Q: What is the target?

A: A post-transcriptional regulator from Pullulanibacillus, possibly just one domain of it. The site is a mostly helical surface. All structures and binding effects here come from computation, with nothing measured.

Q: The target sequence is: MHTMDKPIVHGEWDKRLQDLKPFIESKLQEFRLLGLTHIKEKELWAFIKEKMEKEGKKQKKQEWHLYEVVGHIMSVSVNDYMNKIRLEMFQGEDLLTMTQELL

The starting minibinder is: MVSSEKEFLEELKEKAIRHFWRLFRRVSRRVEDEDEEKLKNVRKLIKQFKKIIEALERLIRDA

Structure prediction before any mutation:
Amino acid sequence: MHTMDKPIVHGEWDKRLQDLKPFIESKLQEFRLLGLTHIKEKELWAFIKEKMEKEGKKQKKQEWHLYEVVGHIMSVSVNDYMNKIRLEMFQGEDLLTMTQELL
Amino acid sequence: MVSSEKEFLEELKEKAIRHFWRLFRRVSRRVEDEDEEKLKNVRKLIKQFKKIIEALERLIRDA
């Protein structure tokens, strides 16, 4: 039995990172070619894990097959990531605005 | 279901091929703008696509 057949416990995706590297690196290059030239692998992988965390909670999923994780990596888009960044920027701007109003 | 994993991976491979061609057209747009940096990016894209297809084919074989 190959270790690649063993399910991944929810939240422990980093234990199979070596098997996932080609897919993560490919997505990273895609993001850089599409304009996110300074994105780091850690930032991209954290974003993908965050999406899987939410999906697993909704489905009460405790174990993941490797092919499922590969599917999630390959399906993430630059638009998904940019929407996260835009939301974080809006939240930061709100805080700055509130601080200026208090002064 | 053994056939569902292999079927999932085959579909994922087909989607990756279609996605590659869409991305390749975007990166290669404006043929008259063939600077050295654009050519390097195209070569990187092709290299990574080959790696992805090889990785997916390995998973399909083992499924």

How do they meet?

A: The binder's first helix lies against target Y67, V70, G71, M74, E30 and L34. Its second runs along target F23, S26, Q29 and L33.

Q: I'm tempted to drop the mutant F8E+D62E from the panel. Binder F8 rests on target Y67 and G71, while D62 has no steady partner. Would I miss a better binder?

A: Yes, keep it; it is predicted to bind better and becomes the best design so far. E8 retains target Y67, and E62 grazes target M4. Binder L12 gains target Y67 and binder L59 gains target L66, suggesting closer seating, though neither mutation can be credited alone.

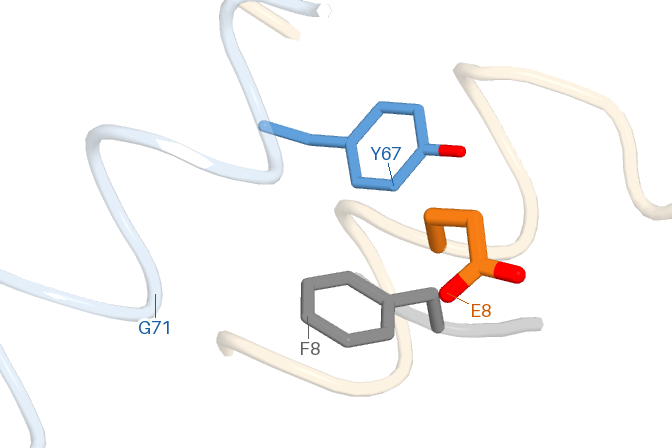
F8E beside target Y67 and G71, with the old side chain gray, the new one orange and target residues blue. Throughout, dashed lines are the polar contacts of just the one model drawn; the text goes by what most predictions agree on, which may be fewer bonds.

Q: In that design, L12 nestles against target Y67, V70, G71 and M74. How does L12G alter recognition?

A: Predicted recognition worsens sharply, with no reliable placement of the binder. Glycine probably empties a hydrophobic patch and loosens the helix.

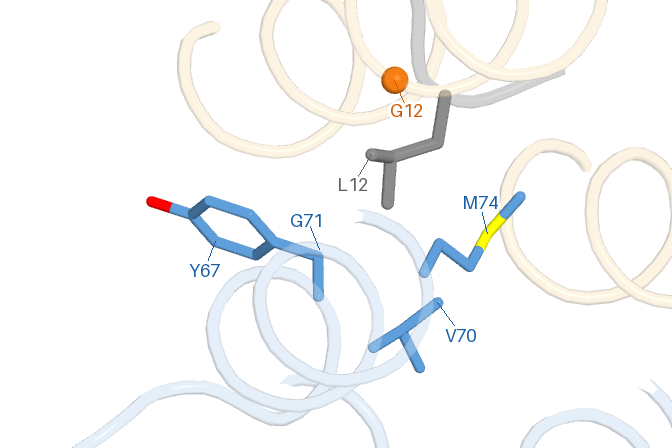
L12G with target Y67, V70, G71 and M74.

Q: A16 brushes target M74, and L23 lies on target E30 and L34. Is A16W+L23I harmful or helpful?

A: Very harmful in the model, which finds no convincing complex. Tryptophan may be too bulky, or branched isoleucine may fit poorly.

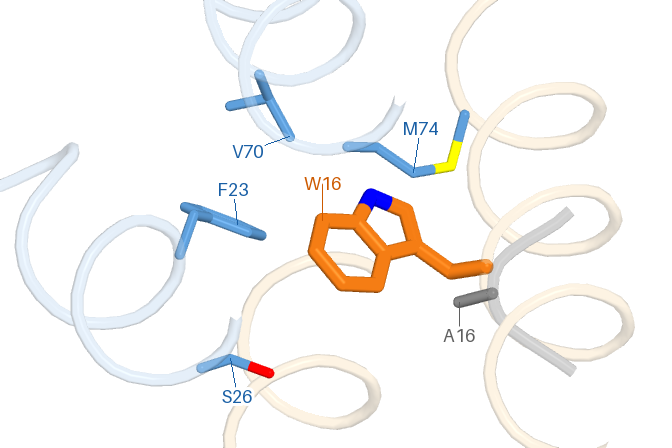
A16W with target F23, S26, V70 and M74.

Q: L59 contacts target F23 and L66. Does L59F outperform the best design so far?

A: Yes, it is predicted to, and it carries forward. F59 keeps both partners and adds target M4 and D19. The larger ring probably fills this mostly hydrophobic hollow better.

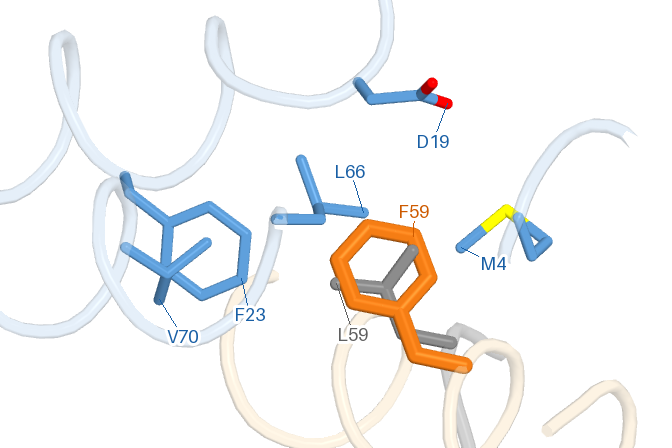
L59F among target M4, D19, F23, L66 and V70.

Q: R58 just reaches target D19. How would binding shift with R58L?

A: It is expected to weaken. L58 has no lasting target contact, and losing a positive charge near the aspartate may be the cost.

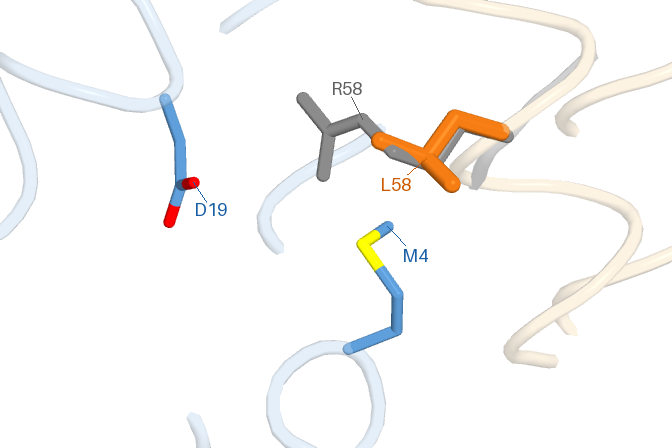
R58L near target M4 and D19.

Q: E5 sits on target Y67, near the like-charged target D5. K15 skims target M74, Q48 meets target S26 and Q29, and I52 meets target F23 and S26. Would dropping E5R+K15L+Q48F+I52T lose a better binder?

A: No, drop it; predicted binding falls steeply, and the binder's position is uncertain. Threonine may cover target F23 poorly, but any of these mutations could be responsible.

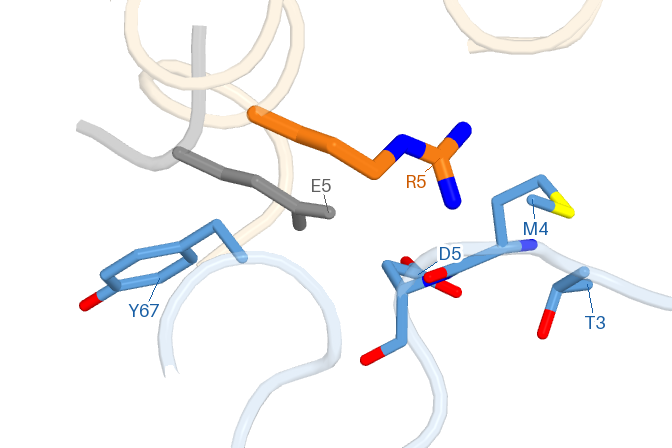
E5R near target T3, M4, D5 and Y67.

Q: L12 now touches target Y67, V70 and M74, and L56 touches target F23. What does L12Y+L56Q do to recognition?

A: It is modelled as much worse, without a dependable arrangement. Tyrosine may crowd its patch, while glutamine puts a polar group against an aromatic ring.

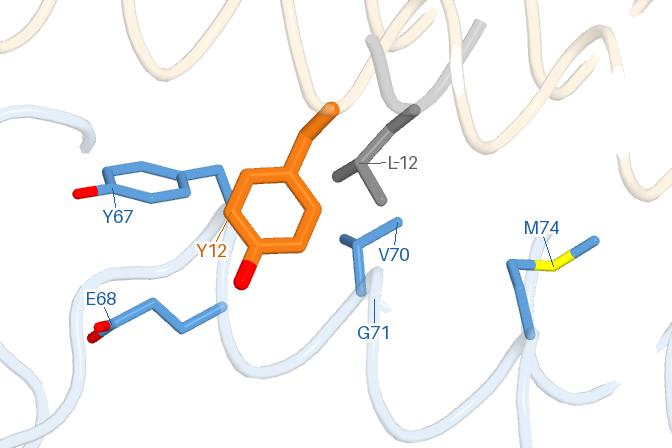
L12Y with target Y67, E68, V70, G71 and M74.

Q: A16 lightly touches target M74, and L45 covers target L33. Does A16H+L45K help or harm the complex?

A: It harms it badly in the prediction, leaving no trustworthy binding mode. Histidine may lack room, and lysine's charge is a poor match for leucine.

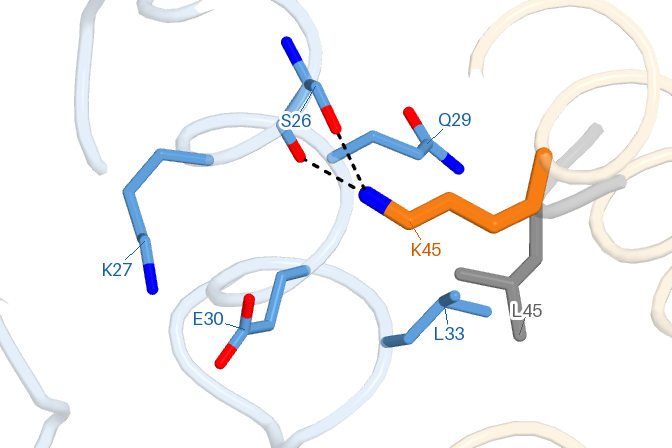
L45K with target S26, K27, Q29, E30 and L33.

Q: E5 lies by target D5 and Y67, and loop residue R30 hydrogen-bonds to the backbone of target L33. Does E5L+R30L beat the best design so far?

A: No, it is predicted to underperform by a wide margin. L5 contacts target M4, D5 and Y67, but L30 loses hold of the target, and binder A55 leaves target F23. The lost hydrogen bond may outweigh any relief from charge repulsion.

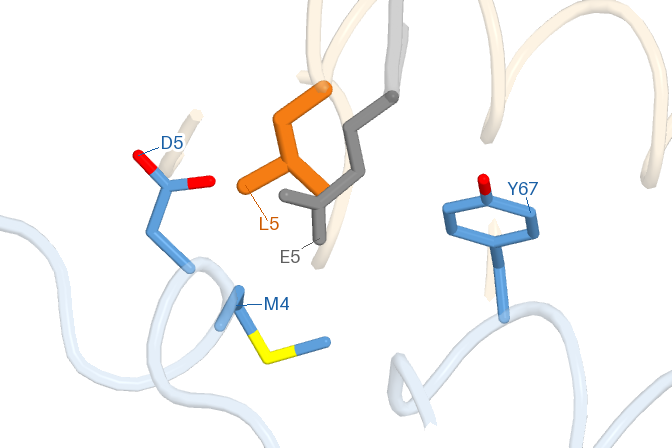
E5L beside target M4, D5 and Y67.

Q: H19 leans on target E30 and hydrogen-bonds to it. How would binding change with H19Y?

A: It would likely weaken greatly, according to the model. Y19 still touches target E30 but makes no hydrogen bond, suggesting that this glutamate needs a well-placed polar partner.

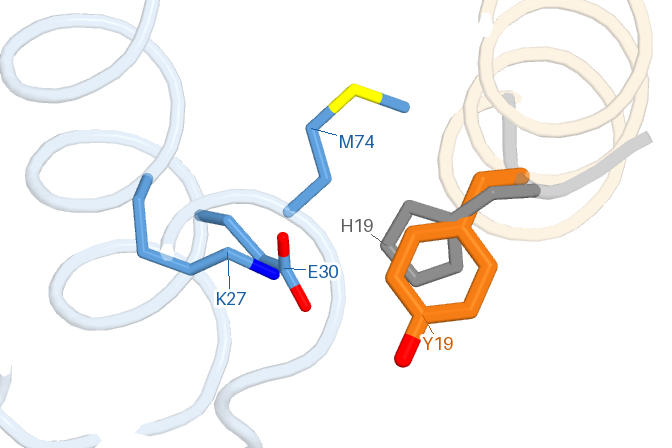
H19Y with target K27, E30 and M74.

Q: K44 contacts target Q29 near the like-charged target R32, and I52 rests on target F23 and S26. Would I miss a better binder by skipping K44M+I52R?

A: No, predicted binding declines. M44 only grazes target Q29, while R52 keeps its partners, hydrogen-bonds to target S26 and forms a salt bridge with target E30. Burying a charge near target K27 may cancel those gains, though K44M could also contribute.

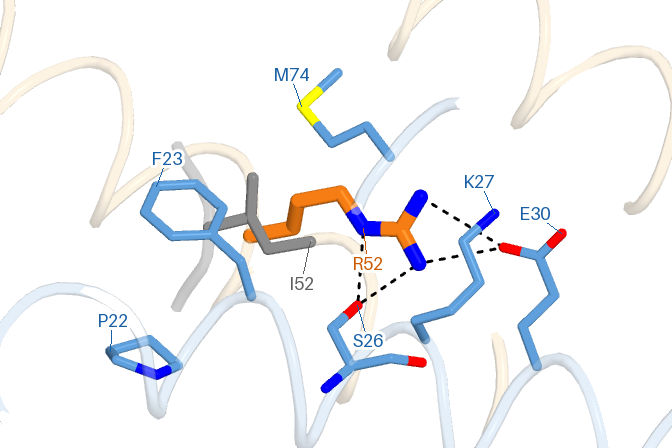
I52R among target P22, F23, S26, K27, E30 and M74.

Q: The terminal A63 brushes target D5. How does A63T affect recognition?

A: Predicted recognition is essentially unchanged, so the alanine stays. T63 skims target M4 and D5, and binder E5 gains a hydrogen bond to target H65. The tip seems too peripheral to matter much.

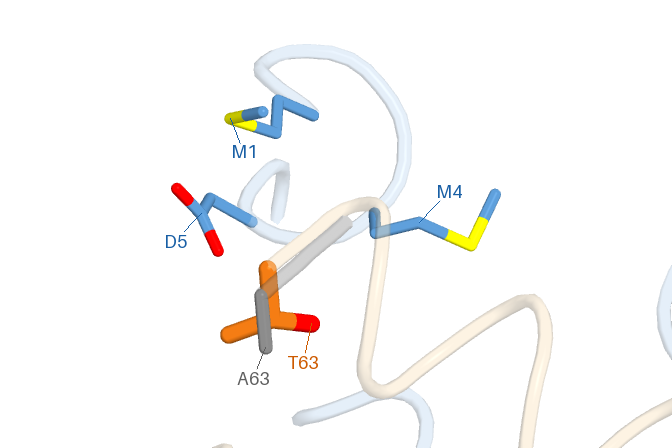
A63T near target M1, M4 and D5.

Q: L9 contacts target Y67, K15 grazes target M74, and E7 and K40 have no steady partners. Is E7R+L9F+K15R+K40R harmful or helpful?

A: Helpful, by prediction, and it becomes the best design so far. F9 spans target L66 and Y67, and R15 hydrogen-bonds to the backbone of target G71. Those contacts plausibly explain the gain, since R7 and R40 remain unengaged, but no mutation is isolated.

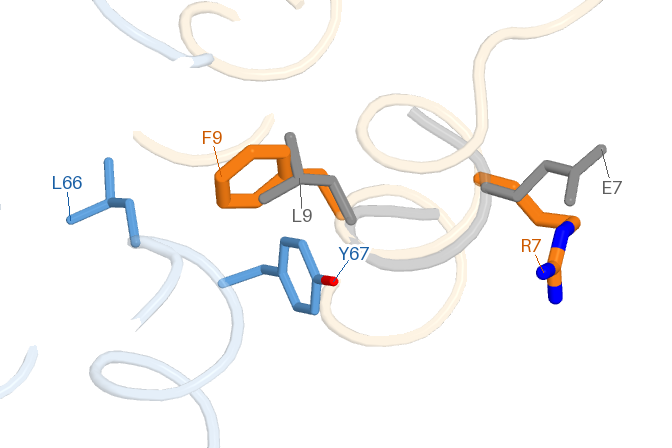
L9F and E7R, with target L66 and Y67.

Q: F59 sits among target M4, D19, F23 and L66. Does F59S outperform this new design?

A: No, it underperforms in the model. S59 hardly reaches target M4, and binder R58 loses a salt bridge with target D19. Serine probably leaves the hollow unfilled.

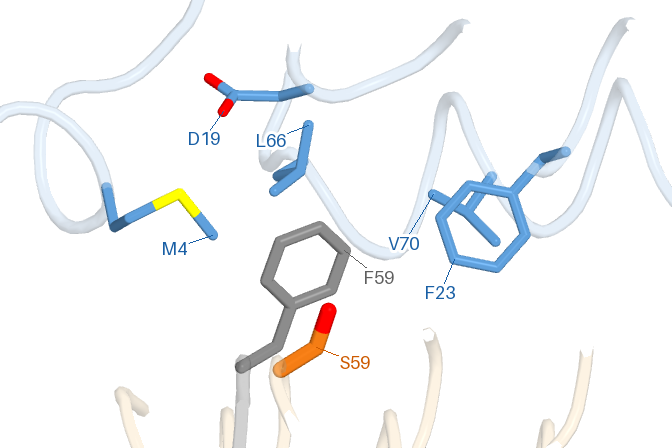
F59S among target M4, D19, F23, L66 and V70.

Q: R15 bonds to the backbone of target G71, and L45 covers target L33. Where would R15T+L45N take binding?

A: It is expected to become far weaker. T15 touches target M74 without the hydrogen bond, N45 only brushes target S26, Q29 and E30, and binder N41 also leaves target L33. Uncovering that leucine is a plausible cause, although R15T may share the blame.

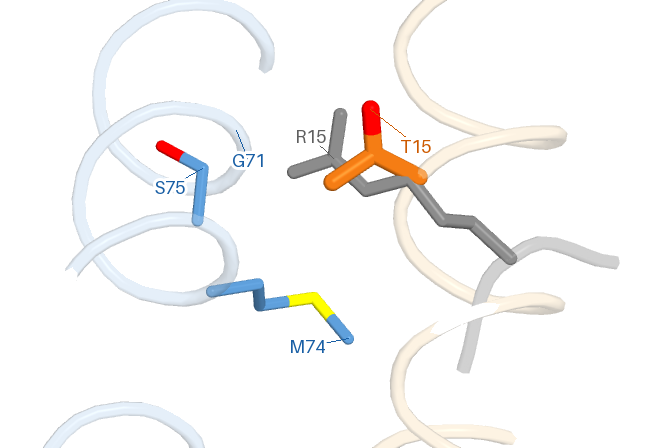
R15T with target G71, M74 and S75.

Q: H19 bonds to target E30, N41 touches target L33, Q48 meets target E25, S26 and Q29, and K51 has no steady partner. Would dropping H19R+N41K+Q48S+K51R cost me a better binder?

A: No, it is predicted to bind about the same and is not carried forward. R19 forms a salt bridge with target E30 and bonds to the backbone of target M74, R51 pairs with target E25, and K41 keeps target L33. Against that, R19 nears the positive target K27, S48 retains only target S26, and binder R15 loses its hydrogen bond, so the effects may cancel.

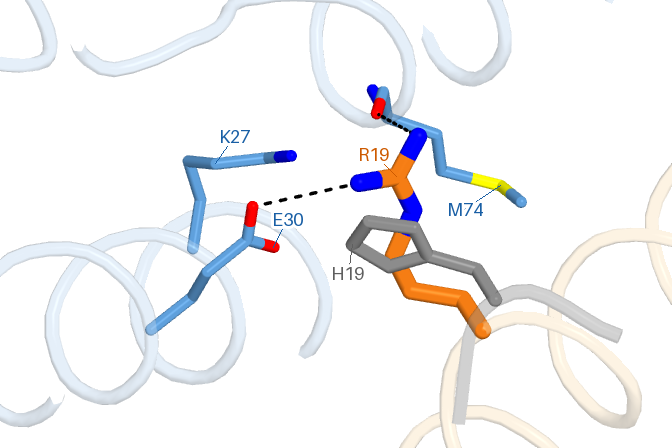
H19R with target K27, E30 and M74.

Q: E8 touches target Y67, R15 bonds to target G71, L45 covers target L33, and A55 meets target F23. How does E8Y+R15W+L45V+A55I alter recognition?

A: Modelled recognition hardly changes, so these mutations are left out. Y8 keeps target Y67, W15 lies on target M74 and S75, V45 contacts target Q29 and L33, and I55 adds target P22. The extra packing may merely offset the loss of R15's hydrogen bond and of binder R58's salt bridge.

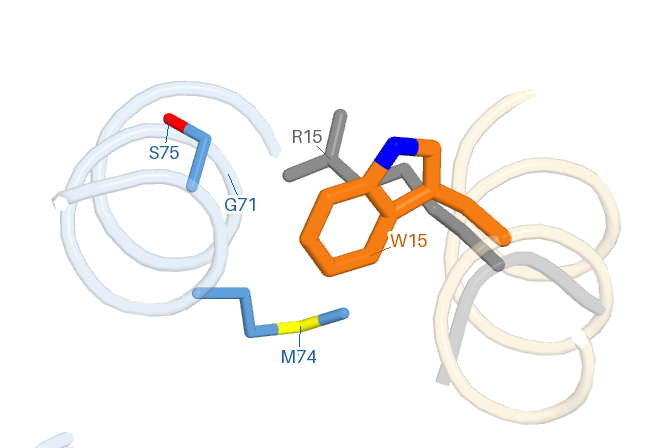
R15W with target G71, M74 and S75.

Q: Which design is best overall?

A: The one carrying E7R+F8E+L9F+K15R+K40R+L59F+D62E, predicted to bind far better than the start through a confidently modelled interface.

Its sequence is: MVSSEKREFEELKERAIRHFWRLFRRVSRRVEDEDEEKLRNVRKLIKQFKKIIEALERFIREA

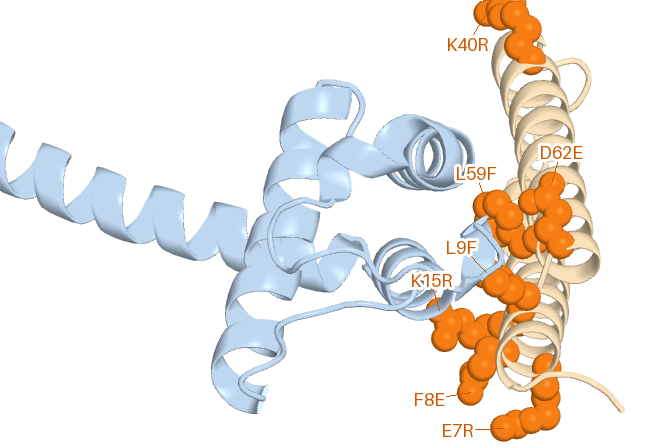
The final complex, with the target pale blue, the binder pale orange and side chains that differ from the start as orange spheres.

Q: What does this target want from a binder?

A: The predictions favor well-fitted hydrophobic side chains at the centre: binder L12 on target Y67, V70 and M74, and binder F59 among target M4, F23 and L66. Evidence from combined mutations also supports binder F9 on target L66 and Y67, binder I52 and L56 on target F23, and leucine or perhaps valine at binder position 45 on target L33.

Around these, they favor polar partners: binder H19 for target E30, binder R58 for target D19, and possibly binder R15 and R30 for the target's backbone.

They disfavor glycine at binder position 12, tyrosine at 19, leucine at 58 and serine at 59. Less certainly, they argue against bulk at 16 and polar or charged side chains at 45, 52 and 56.